Interviewer: One glutamate, midway along a helix, seems to anchor this whole site. What are we looking at?

Designer: The target is a RelE/ParE family toxin from Desulfovibrionales, the toxin half of a type II toxin-antitoxin system. The binder is a nanobody. Every structure and every ranking discussed here is computed; none is a laboratory measurement.

Interviewer: Here are the starting sequences, with residues counted sequentially along each chain.

Target: MAGDDAAWAVGFTRRAEEDLRGIFAFLSENDGPDIAEAILEKFVRARDSLKELPDRGRIPPELQRVNILSYREIQVAPYRVIYQVNKAAREVYIHVVADGRRNFTELLRERLLMPPVSG

Starting nanobody: QVQLQESGGGLEQAGDSLRLSCAASGLELFLAAMGWFRQAPGKEREFVAYISWGGSSTYYTNSVKGRFTISRDNAKNTVYLQMNSLKPEDTAVYYCARGRGVRAGSPESEYDYWGQGTQVTVSS

Predicted starting complex, target first:
């Protein structure tokens, strides 16, 4: 019951945390902090769903077209949440959270497929 | 791995001030509200204060309103409780807790991780 039924560990990369802090700042400024926190609560629910169902997301079409099948996405409209599952470690890491109306082909190339930029 | 560690408790006299800290190690407080609870001898643990993840929402139980201030420093992964104008009734073990979501409330069920507590004793 324990071990096998344990929820997956779900985290955000540092870049994904920065994404959400930016979204929070934008929403707070434009809609007020109460609305911003309510919307962030939807991201919490989405993250928690991955603790139970890590494979629920689809493969991002932009990555599928180039035969990169190791990432998945779920949505917190209008935002897309891009994550990766490490089954051996029973871990999920959210890599990108961004407005779905952006150009994800370029965004995902820069964030997921290029070497990290060091300071 | 994940730990919440309270510190700053001690023996104070009525009217004095004390600042409690709650540091998280191995755990980011990202997207988590944080709360303080206390348990006096022979009593049930009671809610004291909470702060939302963004810091924009705070709430205090009536008996501490105006005297206690909750704050957080996300860069240090730390939550504080500034306790001014202490009263003997504030004597308790104080617990820091991590909320399940961005906002929380007074019910303990809204918190999924708890520290071990720090003793605050206020003599008259």
């Amino acid at each position: 019951m324990a071990g096998d039924d344990a929820a997956w560990a779900v985290g955000f990369t540092r870049r994904a945390e920065e994404d959400l802090r930016g979204i929070f700042a934008f929403l707070s400024e434009n809609d007020g902090p109460d609305i911003a926190e309510a919307i962030l609560e939807k991201f919490v629910r989405a993250r928690d769903s991955l603790k139970e169902l890590p494979d629920r997301g689809r493969i991002p079409p932009e990555l599928q077209r180039v035969n990169i099948l190791s990432y998945r996405e779920i949505q917190v409209a209008p935002y897309r949440v891009i994550y990766q599952v490490n089954k051996a470690a029973r871990e999920v890491y959210i890599h990108v959270v961004a407005d779905g109306r952006r150009n994800f082909t370029e965004l995902l190339r820069e964030r997921l497929l290029m070497p990290p930029v060091s300071g | 791995q994940v730990q919440l560690q309270e510190s700053g408790g001690g023996l104070e006299q009525a009217g004095d001030s004390l600042r409690l800290s709650c540091a998280a190690s191995g755990l980011e407080l990202f997207l988590a509200a944080m709360g303080w609870f206390r348990q006096a001898p022979g009593k049930e643990r009671e809610f004291v204060a909470y702060i939302s993840w963004g810091g924009s929402s705070t709430y205090y139980t009536n008996s501490v309103k105006g005297r206690f201030t909750i704050s957080r420093d996300n860069a240090k992964n730390t939550v504080y409780l500034q306790m001014n104008s202490l009263k003997p009734e504030d004597t308790a073990v104080y617990y820091c807790a991590r909320g399940r979501g961005v906002r929380a409330g007074s019910p303990e069920s809204e918190y999924d991780y708890w520290g071990q507590g720090t003793q605050v004793t206020v003599s008259s």

Interviewer: So which glutamate is it, and what surrounds it?

Designer: It is the target's Glu37. In the starting model, the nanobody's Ser52, Gly54 and Ser56 in CDR2 hydrogen-bond to it, and Arg103 in CDR3 forms a salt bridge with it and with the target's Asp34. Nearby, Phe30 and Leu31 in CDR1 and Trp53 in CDR2 cover a greasy patch that includes the target's Phe12, Leu20 and Leu40. This starting design is the first baseline.

Interviewer: The first candidate carries p.Leu27Met and p.Leu29Val, both in CDR1. What do the old residues do?

Designer: Neither leucine has a steady contact with the target. The candidate is a better predicted binder than the starting design, so it becomes the baseline. Met27 now lies against the target's Ala9, Val10, Gly11, Glu91 and Tyr93, while Val29 still touches nothing steadily. Glu28 also gains a salt bridge with the target's Lys51. The likely gain is the buried greasy side chain at 27, though the two mutations aren't separated.

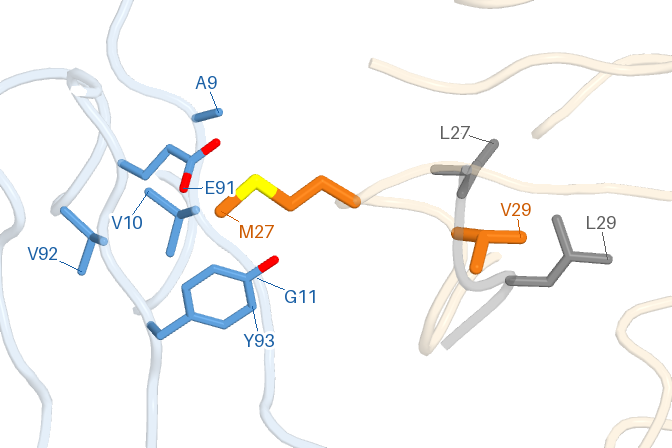
Close-up of p.Leu27Met and p.Leu29Val, old side chains gray and new ones orange, with the target's Ala9, Val10, Gly11, Glu91, Val92 and Tyr93 in blue. These views use one predicted model apiece and draw its polar contacts as dashes; the text counts only contacts that most of the models share.

Interviewer: Next come p.Ala32Leu in CDR1, and p.Arg98Leu and p.Ser109Glu in CDR3. What is there beforehand?

Designer: Ala32 and Ser109 have no steady contact, and Arg98 sits near the target's Arg47, positive beside positive. The result is a far poorer predicted binder, and the baseline stands. Leu32 only grazes Arg47, and the other two new residues touch nothing steadily. Elsewhere, Ser56 loses the target's Pro33, and Val102 loses Glu37 and Leu40. The contacts don't show which mutation is to blame.

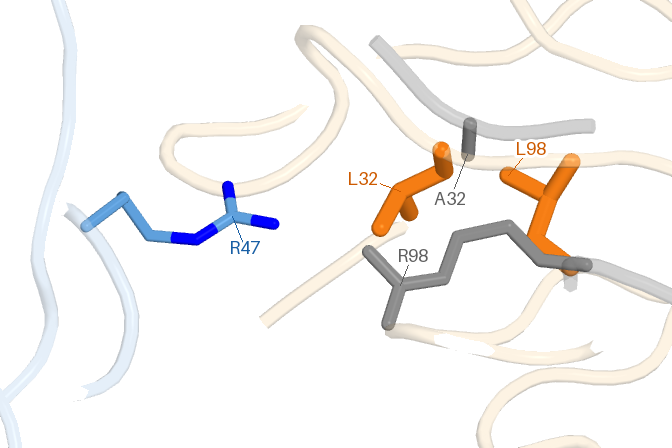
Close-up of p.Arg98Leu and p.Ala32Leu beside the target's Arg47.

Interviewer: Now p.Glu28Trp in CDR1 with p.Ser56Asp in CDR2.

Designer: In the baseline, Glu28 pairs with the target's Lys51, while Ser56 sits against Pro33 and hydrogen-bonds to Asp34 and Glu37. With both replaced, the candidate is by far the poorer predicted binder and is dropped. The model doesn't settle on a trustworthy placement, so new contacts can't be read. A plausible cause is charge: Asp56 would put a negative group beside two target acids, and Trp28 gives up the pairing with Lys51.

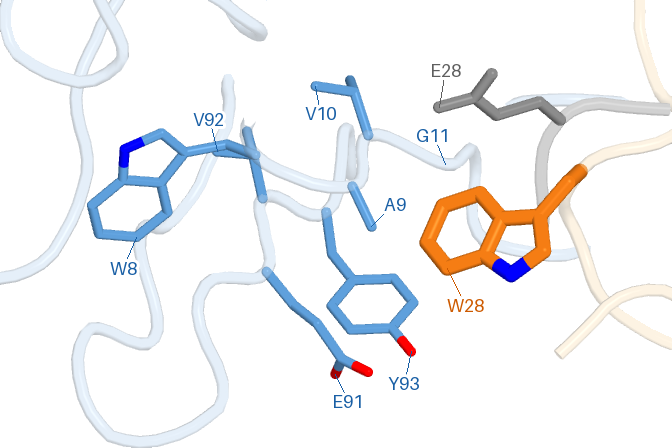
Close-up of p.Glu28Trp near the target's Trp8, Ala9, Val10, Gly11, Glu91, Val92 and Tyr93.

Interviewer: A triple follows: p.Met27Leu and p.Leu31Pro in CDR1, with p.Val102Ala in CDR3.

Designer: Met27 fills the pocket described earlier, Leu31 lies on the target's Phe12 and Val44, and Val102 covers Glu37, Leu40 and Glu41. The triple is a poorer predicted binder, so nothing carries forward. Leu27 and Pro31 keep their predecessors' contacts, but Ala102 keeps only Leu40 and its backbone hydrogen bond to Glu41. Alanine's smaller side chain may account for some of the loss.

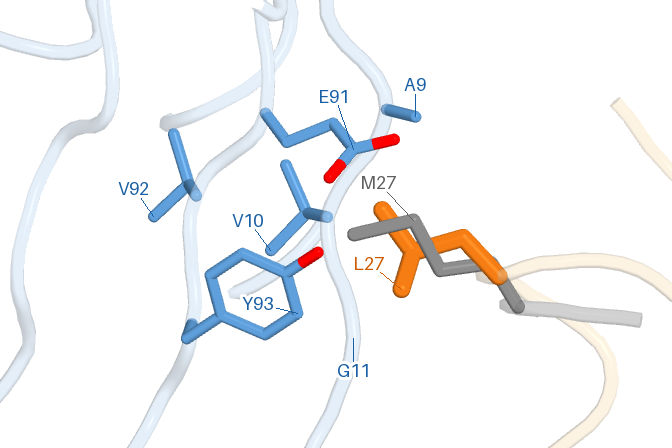
Close-up of p.Met27Leu in the three-mutation candidate, with the target's Ala9, Val10, Gly11, Glu91, Val92 and Tyr93.

Interviewer: What if Leu31 stays, leaving p.Met27Leu and p.Val102Ala?

Designer: The old contacts at 27 and 102 are the same as before. This pair proves a far poorer predicted binder, and the baseline holds. Leu27 again matches methionine's contacts, and Ala102 again loses Glu37 and Glu41 from its packing. Arg103 also loses its salt bridge with the target's Asp34. The smaller residue at 102 is a reasonable suspect, but why this pair falls further than the triple isn't explained by the contacts.

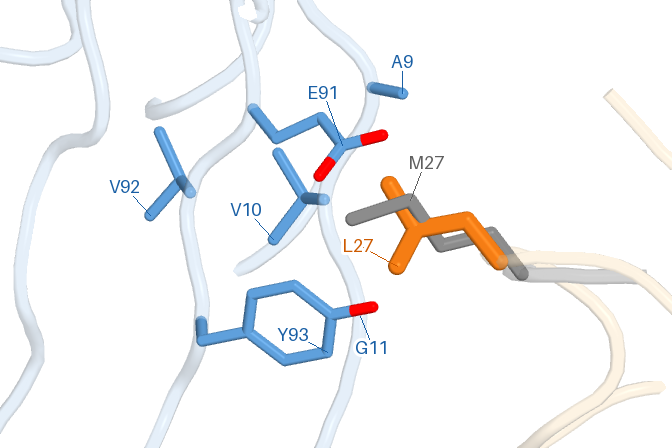
Close-up of p.Met27Leu in the candidate that also carries p.Val102Ala, with the target's Ala9, Val10, Gly11, Glu91, Val92 and Tyr93.

Interviewer: And the other pairing, p.Met27Leu with p.Leu31Pro?

Designer: Here Val102 is untouched, and the old residues at 27 and 31 have the contacts already described. Again the candidate is a far poorer predicted binder than the baseline, which remains in place. Yet Leu27 keeps every contact, and Pro31 even adds the target's Leu20. The contacts offer no explanation.

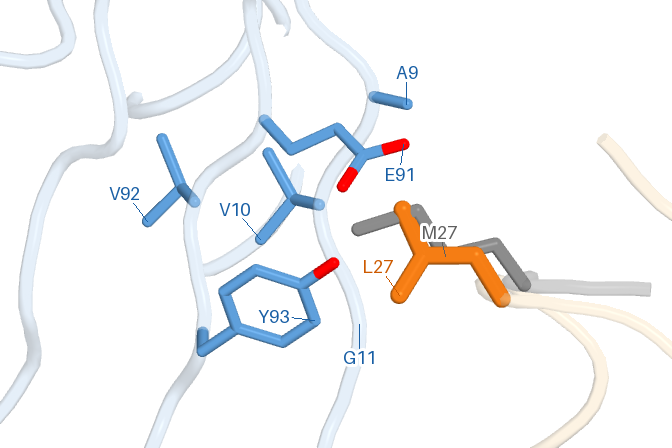
Close-up of p.Met27Leu in the candidate that also carries p.Leu31Pro, with the target's Ala9, Val10, Gly11, Glu91, Val92 and Tyr93.

Interviewer: Then p.Met27Leu returns with p.Gly54Ser in CDR2 and p.Gly101Arg in CDR3.

Designer: Gly54 gives a backbone hydrogen bond to the target's Glu37, and Gly101 only skims Glu41 and Val44. This candidate is neither a better nor a poorer predicted binder, and the baseline isn't replaced. Ser54 adds a side-chain hydrogen bond to Glu37 and touches Phe24, and Arg101 lies against Glu41, but Gly55 loses its backbone hydrogen bond to Glu37. Gains and losses may simply cancel.

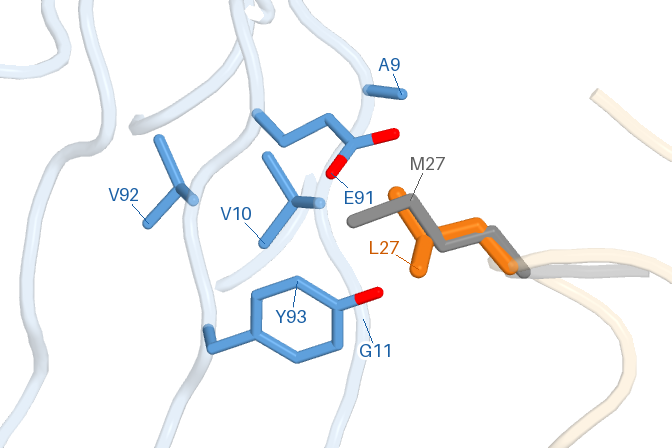
Close-up of p.Met27Leu in the candidate that also carries p.Gly54Ser and p.Gly101Arg, with the target's Ala9, Val10, Gly11, Glu91, Val92 and Tyr93.

Interviewer: Two asparagines now: p.Phe30Asn in CDR1 and p.Ser56Asn in CDR2.

Designer: Phe30 covers the target's Phe12, Glu17 and Leu20, and Ser56 holds Pro33, Asp34 and Glu37. The double mutation makes a far poorer predicted binder, so the baseline is kept. No reliable pose emerges to show new contacts. Asparagine is small and polar, so it probably can't replace an aromatic ring on a greasy surface.

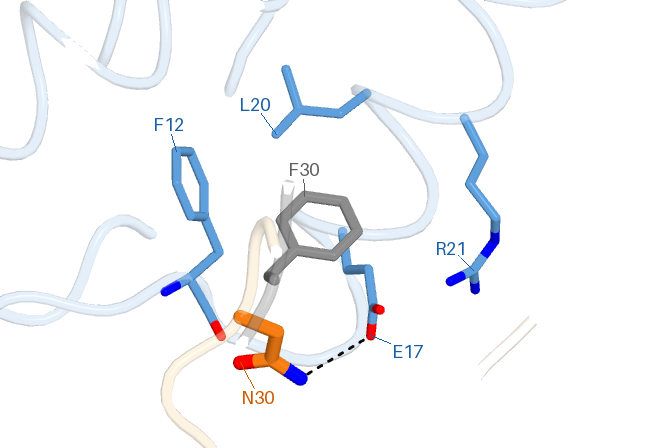
Close-up of p.Phe30Asn with the target's Phe12, Glu17, Leu20 and Arg21.

Interviewer: Staying in CDR2, p.Gly55Asn and p.Ser56Ala?

Designer: Gly55 offers a backbone hydrogen bond to the target's Glu37, next to Ser56 with its links to Asp34 and Glu37. Changing both gives a far poorer predicted binder, and the baseline stays. The placement is too uncertain to read. Alanine has no hydroxyl, so the side-chain hydrogen bonds at 56 can't form, which may matter.

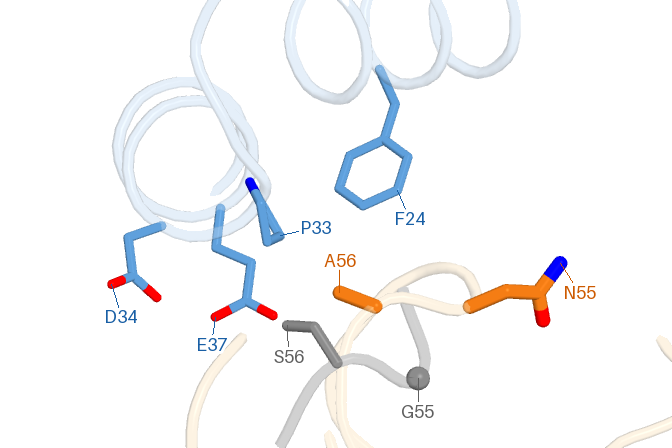
Close-up of p.Ser56Ala and p.Gly55Asn with the target's Phe24, Pro33, Asp34 and Glu37.

Interviewer: p.Arg98Leu comes back, this time with p.Pro107Ser, also in CDR3.

Designer: Arg98 still faces the target's Arg47, and Pro107 has no steady contact. This candidate is a better predicted binder and becomes the baseline. Neither new residue touches the target steadily, so the benefit may come from removing a like-charge clash at 98. That remains tentative, because p.Arg98Leu also appears in the much poorer candidate with p.Ala32Leu and p.Ser109Glu.

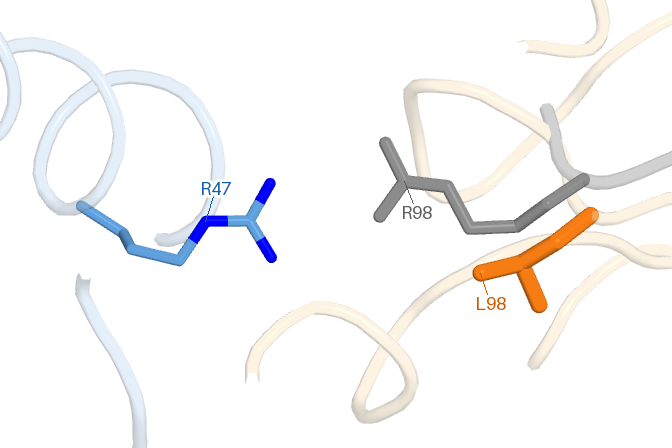
Close-up of p.Arg98Leu beside the target's Arg47.

Interviewer: Next, p.Ser52Asn and p.Trp53Phe in CDR2.

Designer: Ser52 hydrogen-bonds to the target's Glu37, while Trp53 spreads over Arg21, Phe24 and Leu40. The pair is a far poorer predicted binder, leaving the baseline as it is. Asn52 keeps the hydrogen bond, but Phe53 reaches only Leu40, and Arg103 loses its salt bridge with Asp34. Phenylalanine is smaller than tryptophan, which likely explains the lost coverage.

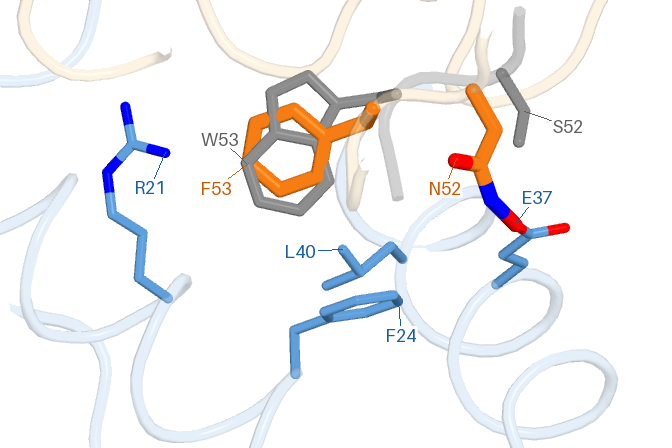
Close-up of p.Trp53Phe and p.Ser52Asn with the target's Arg21, Phe24, Glu37 and Leu40.

Interviewer: Another triple: p.Met27Leu and p.Phe30Tyr in CDR1, and p.Gly101Lys in CDR3.

Designer: Met27 sits in its usual pocket, Phe30 covers the target's Phe12, Glu17, Leu20 and Arg21, and Gly101 barely reaches Glu41 and Val44. Together they give a better predicted binder, the new baseline. Leu27 keeps the pocket, Lys101 stays peripheral, and Tyr30 holds most of the packing while hydrogen-bonding to Arg21. Tyrosine probably suits the spot because it joins an aromatic ring to a polar group, though its share of the gain isn't isolated.

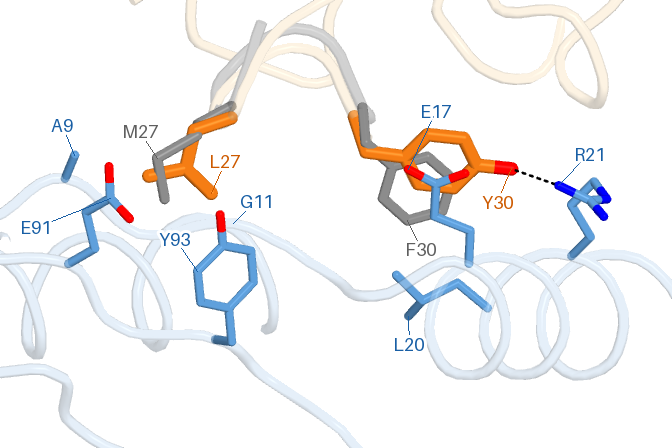
Close-up of p.Met27Leu and p.Phe30Tyr with the target's Ala9, Gly11, Glu17, Leu20, Arg21, Glu91 and Tyr93.

Interviewer: Back to CDR2 with p.Ser52Ala and p.Ser56Thr.

Designer: Both serines hydrogen-bond to the target's Glu37, and Ser56 also reaches Asp34 and Pro33. The candidate is a far poorer predicted binder, so the baseline survives. Ala52 and Thr56 make only marginal contact, and the backbone hydrogen bonds from Gly54 and Gly55 to Glu37 vanish too. Alanine can't hydrogen-bond through its side chain; threonine can, but it is bulkier than serine and may fit less well.

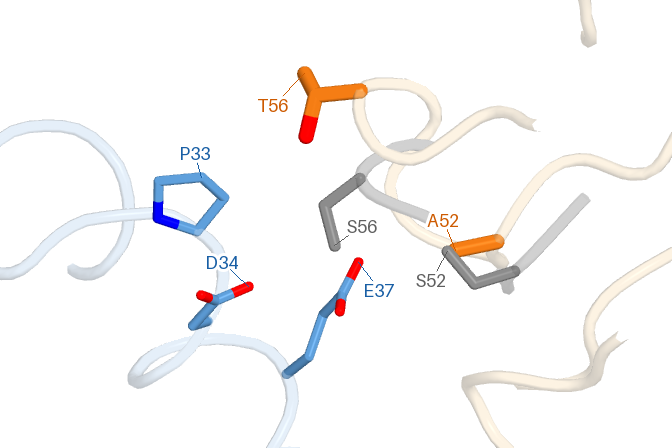
Close-up of p.Ser56Thr and p.Ser52Ala with the target's Pro33, Asp34 and Glu37.

Interviewer: The same two positions again, as p.Ser52Asn and p.Ser56Phe?

Designer: The old contacts are those just described. This version is also a far poorer predicted binder, and it is set aside. Asn52 keeps its hydrogen bond to Glu37, while Phe56 lies on the target's Phe24 and Pro33 but loses Asp34 and Glu37. A greasy ring can't replace serine's hydrogen bonds to those acids, which is the likeliest problem.

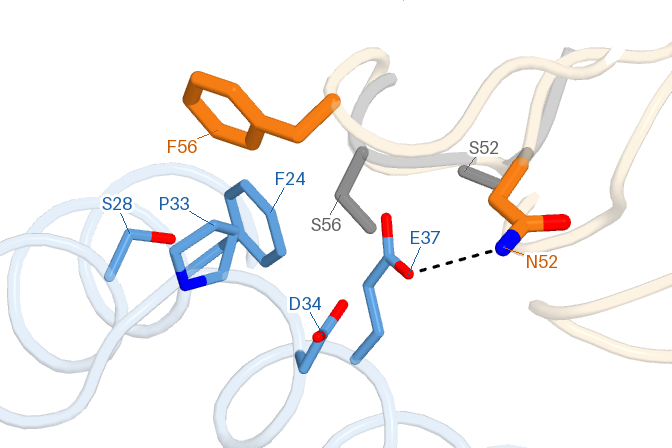
Close-up of p.Ser56Phe and p.Ser52Asn with the target's Phe24, Ser28, Pro33, Asp34 and Glu37.

Interviewer: Now p.Glu28Asp in CDR1 and p.Gly55Ser in CDR2, both modest in size.

Designer: Glu28 pairs with the target's Lys51, hydrogen-bonds to the backbone of Val10 and touches Ala9. Gly55 gives its backbone hydrogen bond to Glu37. Modest or not, the change yields a far poorer predicted binder, and the baseline remains. The pose is unreliable. Aspartate keeps the charge but is shorter, so it may not reach as glutamate does.

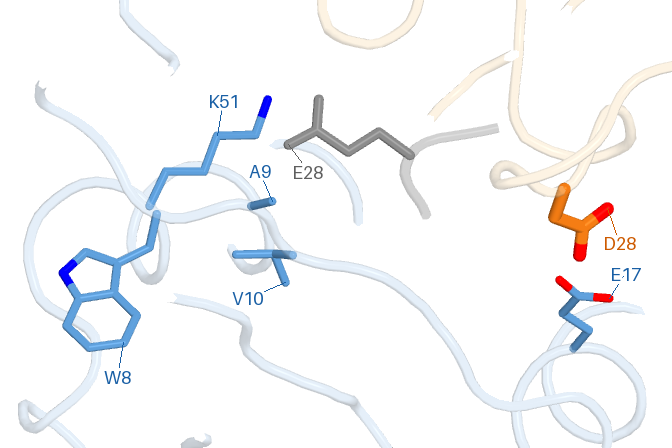
Close-up of p.Glu28Asp, laid onto the earlier design's pose, with the target's Trp8, Ala9, Val10, Glu17 and Lys51.

Interviewer: And p.Leu27Ile in CDR1 with p.Arg100Asn in CDR3?

Designer: Leu27 fills the pocket by Ala9 and Tyr93, and Arg100 gives a backbone hydrogen bond to the target's Arg47. The candidate is a poorer predicted binder and doesn't displace the baseline. Ile27 keeps all of leucine's contacts, but Asn100 only brushes Val44 and Arg47. The lost hydrogen bond is the visible difference, though it may not be the whole cause.

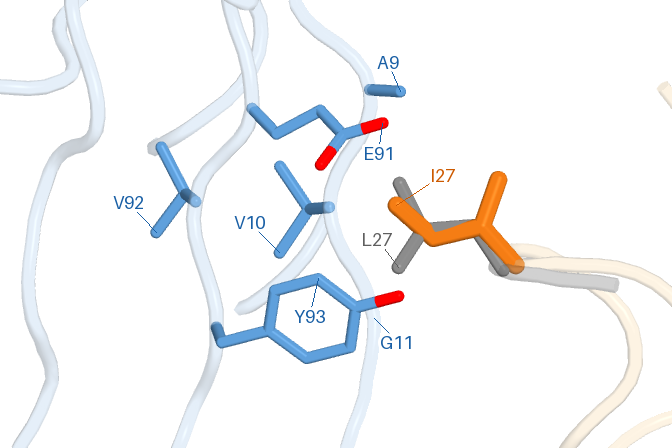
Close-up of p.Leu27Ile with the target's Ala9, Val10, Gly11, Glu91, Val92 and Tyr93.

Interviewer: Which design stands at the end?

Designer: The one with Leu27, Tyr30 and Lys101, built on Val29, Leu98 and Ser107. It is a far better predicted binder than the starting design, with a confidently modelled interface. Position 27 ends as the leucine it began as, but that leucine now contacts the target, so its surroundings matter as well as its identity.

Final nanobody: QVQLQESGGGLEQAGDSLRLSCAASGLEVYLAAMGWFRQAPGKEREFVAYISWGGSSTYYTNSVKGRFTISRDNAKNTVYLQMNSLKPEDTAVYYCALGRKVRAGSSESEYDYWGQGTQVTVSS

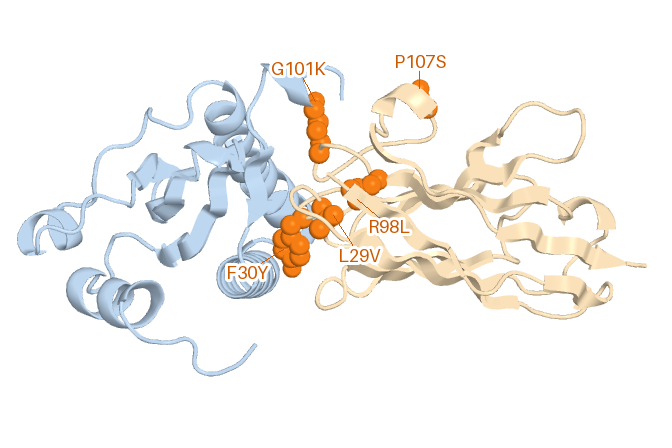
The whole final complex, target pale blue and nanobody pale orange, with the side chains that differ from the start shown as orange spheres.

Interviewer: What does this target want from a binder?

Designer: The predictions favor small, hydrogen-bonding CDR2 residues around the target's Glu37 and Asp34. Ser56 is the clearest case: Asp, Asn, Ala, Thr and Phe all appear in far poorer candidates, though always alongside another mutation. Ser52 and Gly55 look similarly sensitive, with the same caveat, while Gly54 tolerates serine in one neutral combination. Arg103 supplies the opposite charge to those acids and is never varied.

On the greasy surface, they favor a broad Trp53, an aromatic residue at 30, preferably Tyr, and Leu31 and Val102 left as they are. At 27, leucine and methionine make the same contacts. Glu28 suits the target's Lys51, and neither Trp nor Asp succeeds there in the combinations tried. Near the target's Arg47, an extra positive side chain at 98 looks best avoided, though the evidence is mixed. Above all, avoid adding negative charge or bulk beside Glu37, or shrinking the side chains that cover the greasy patch.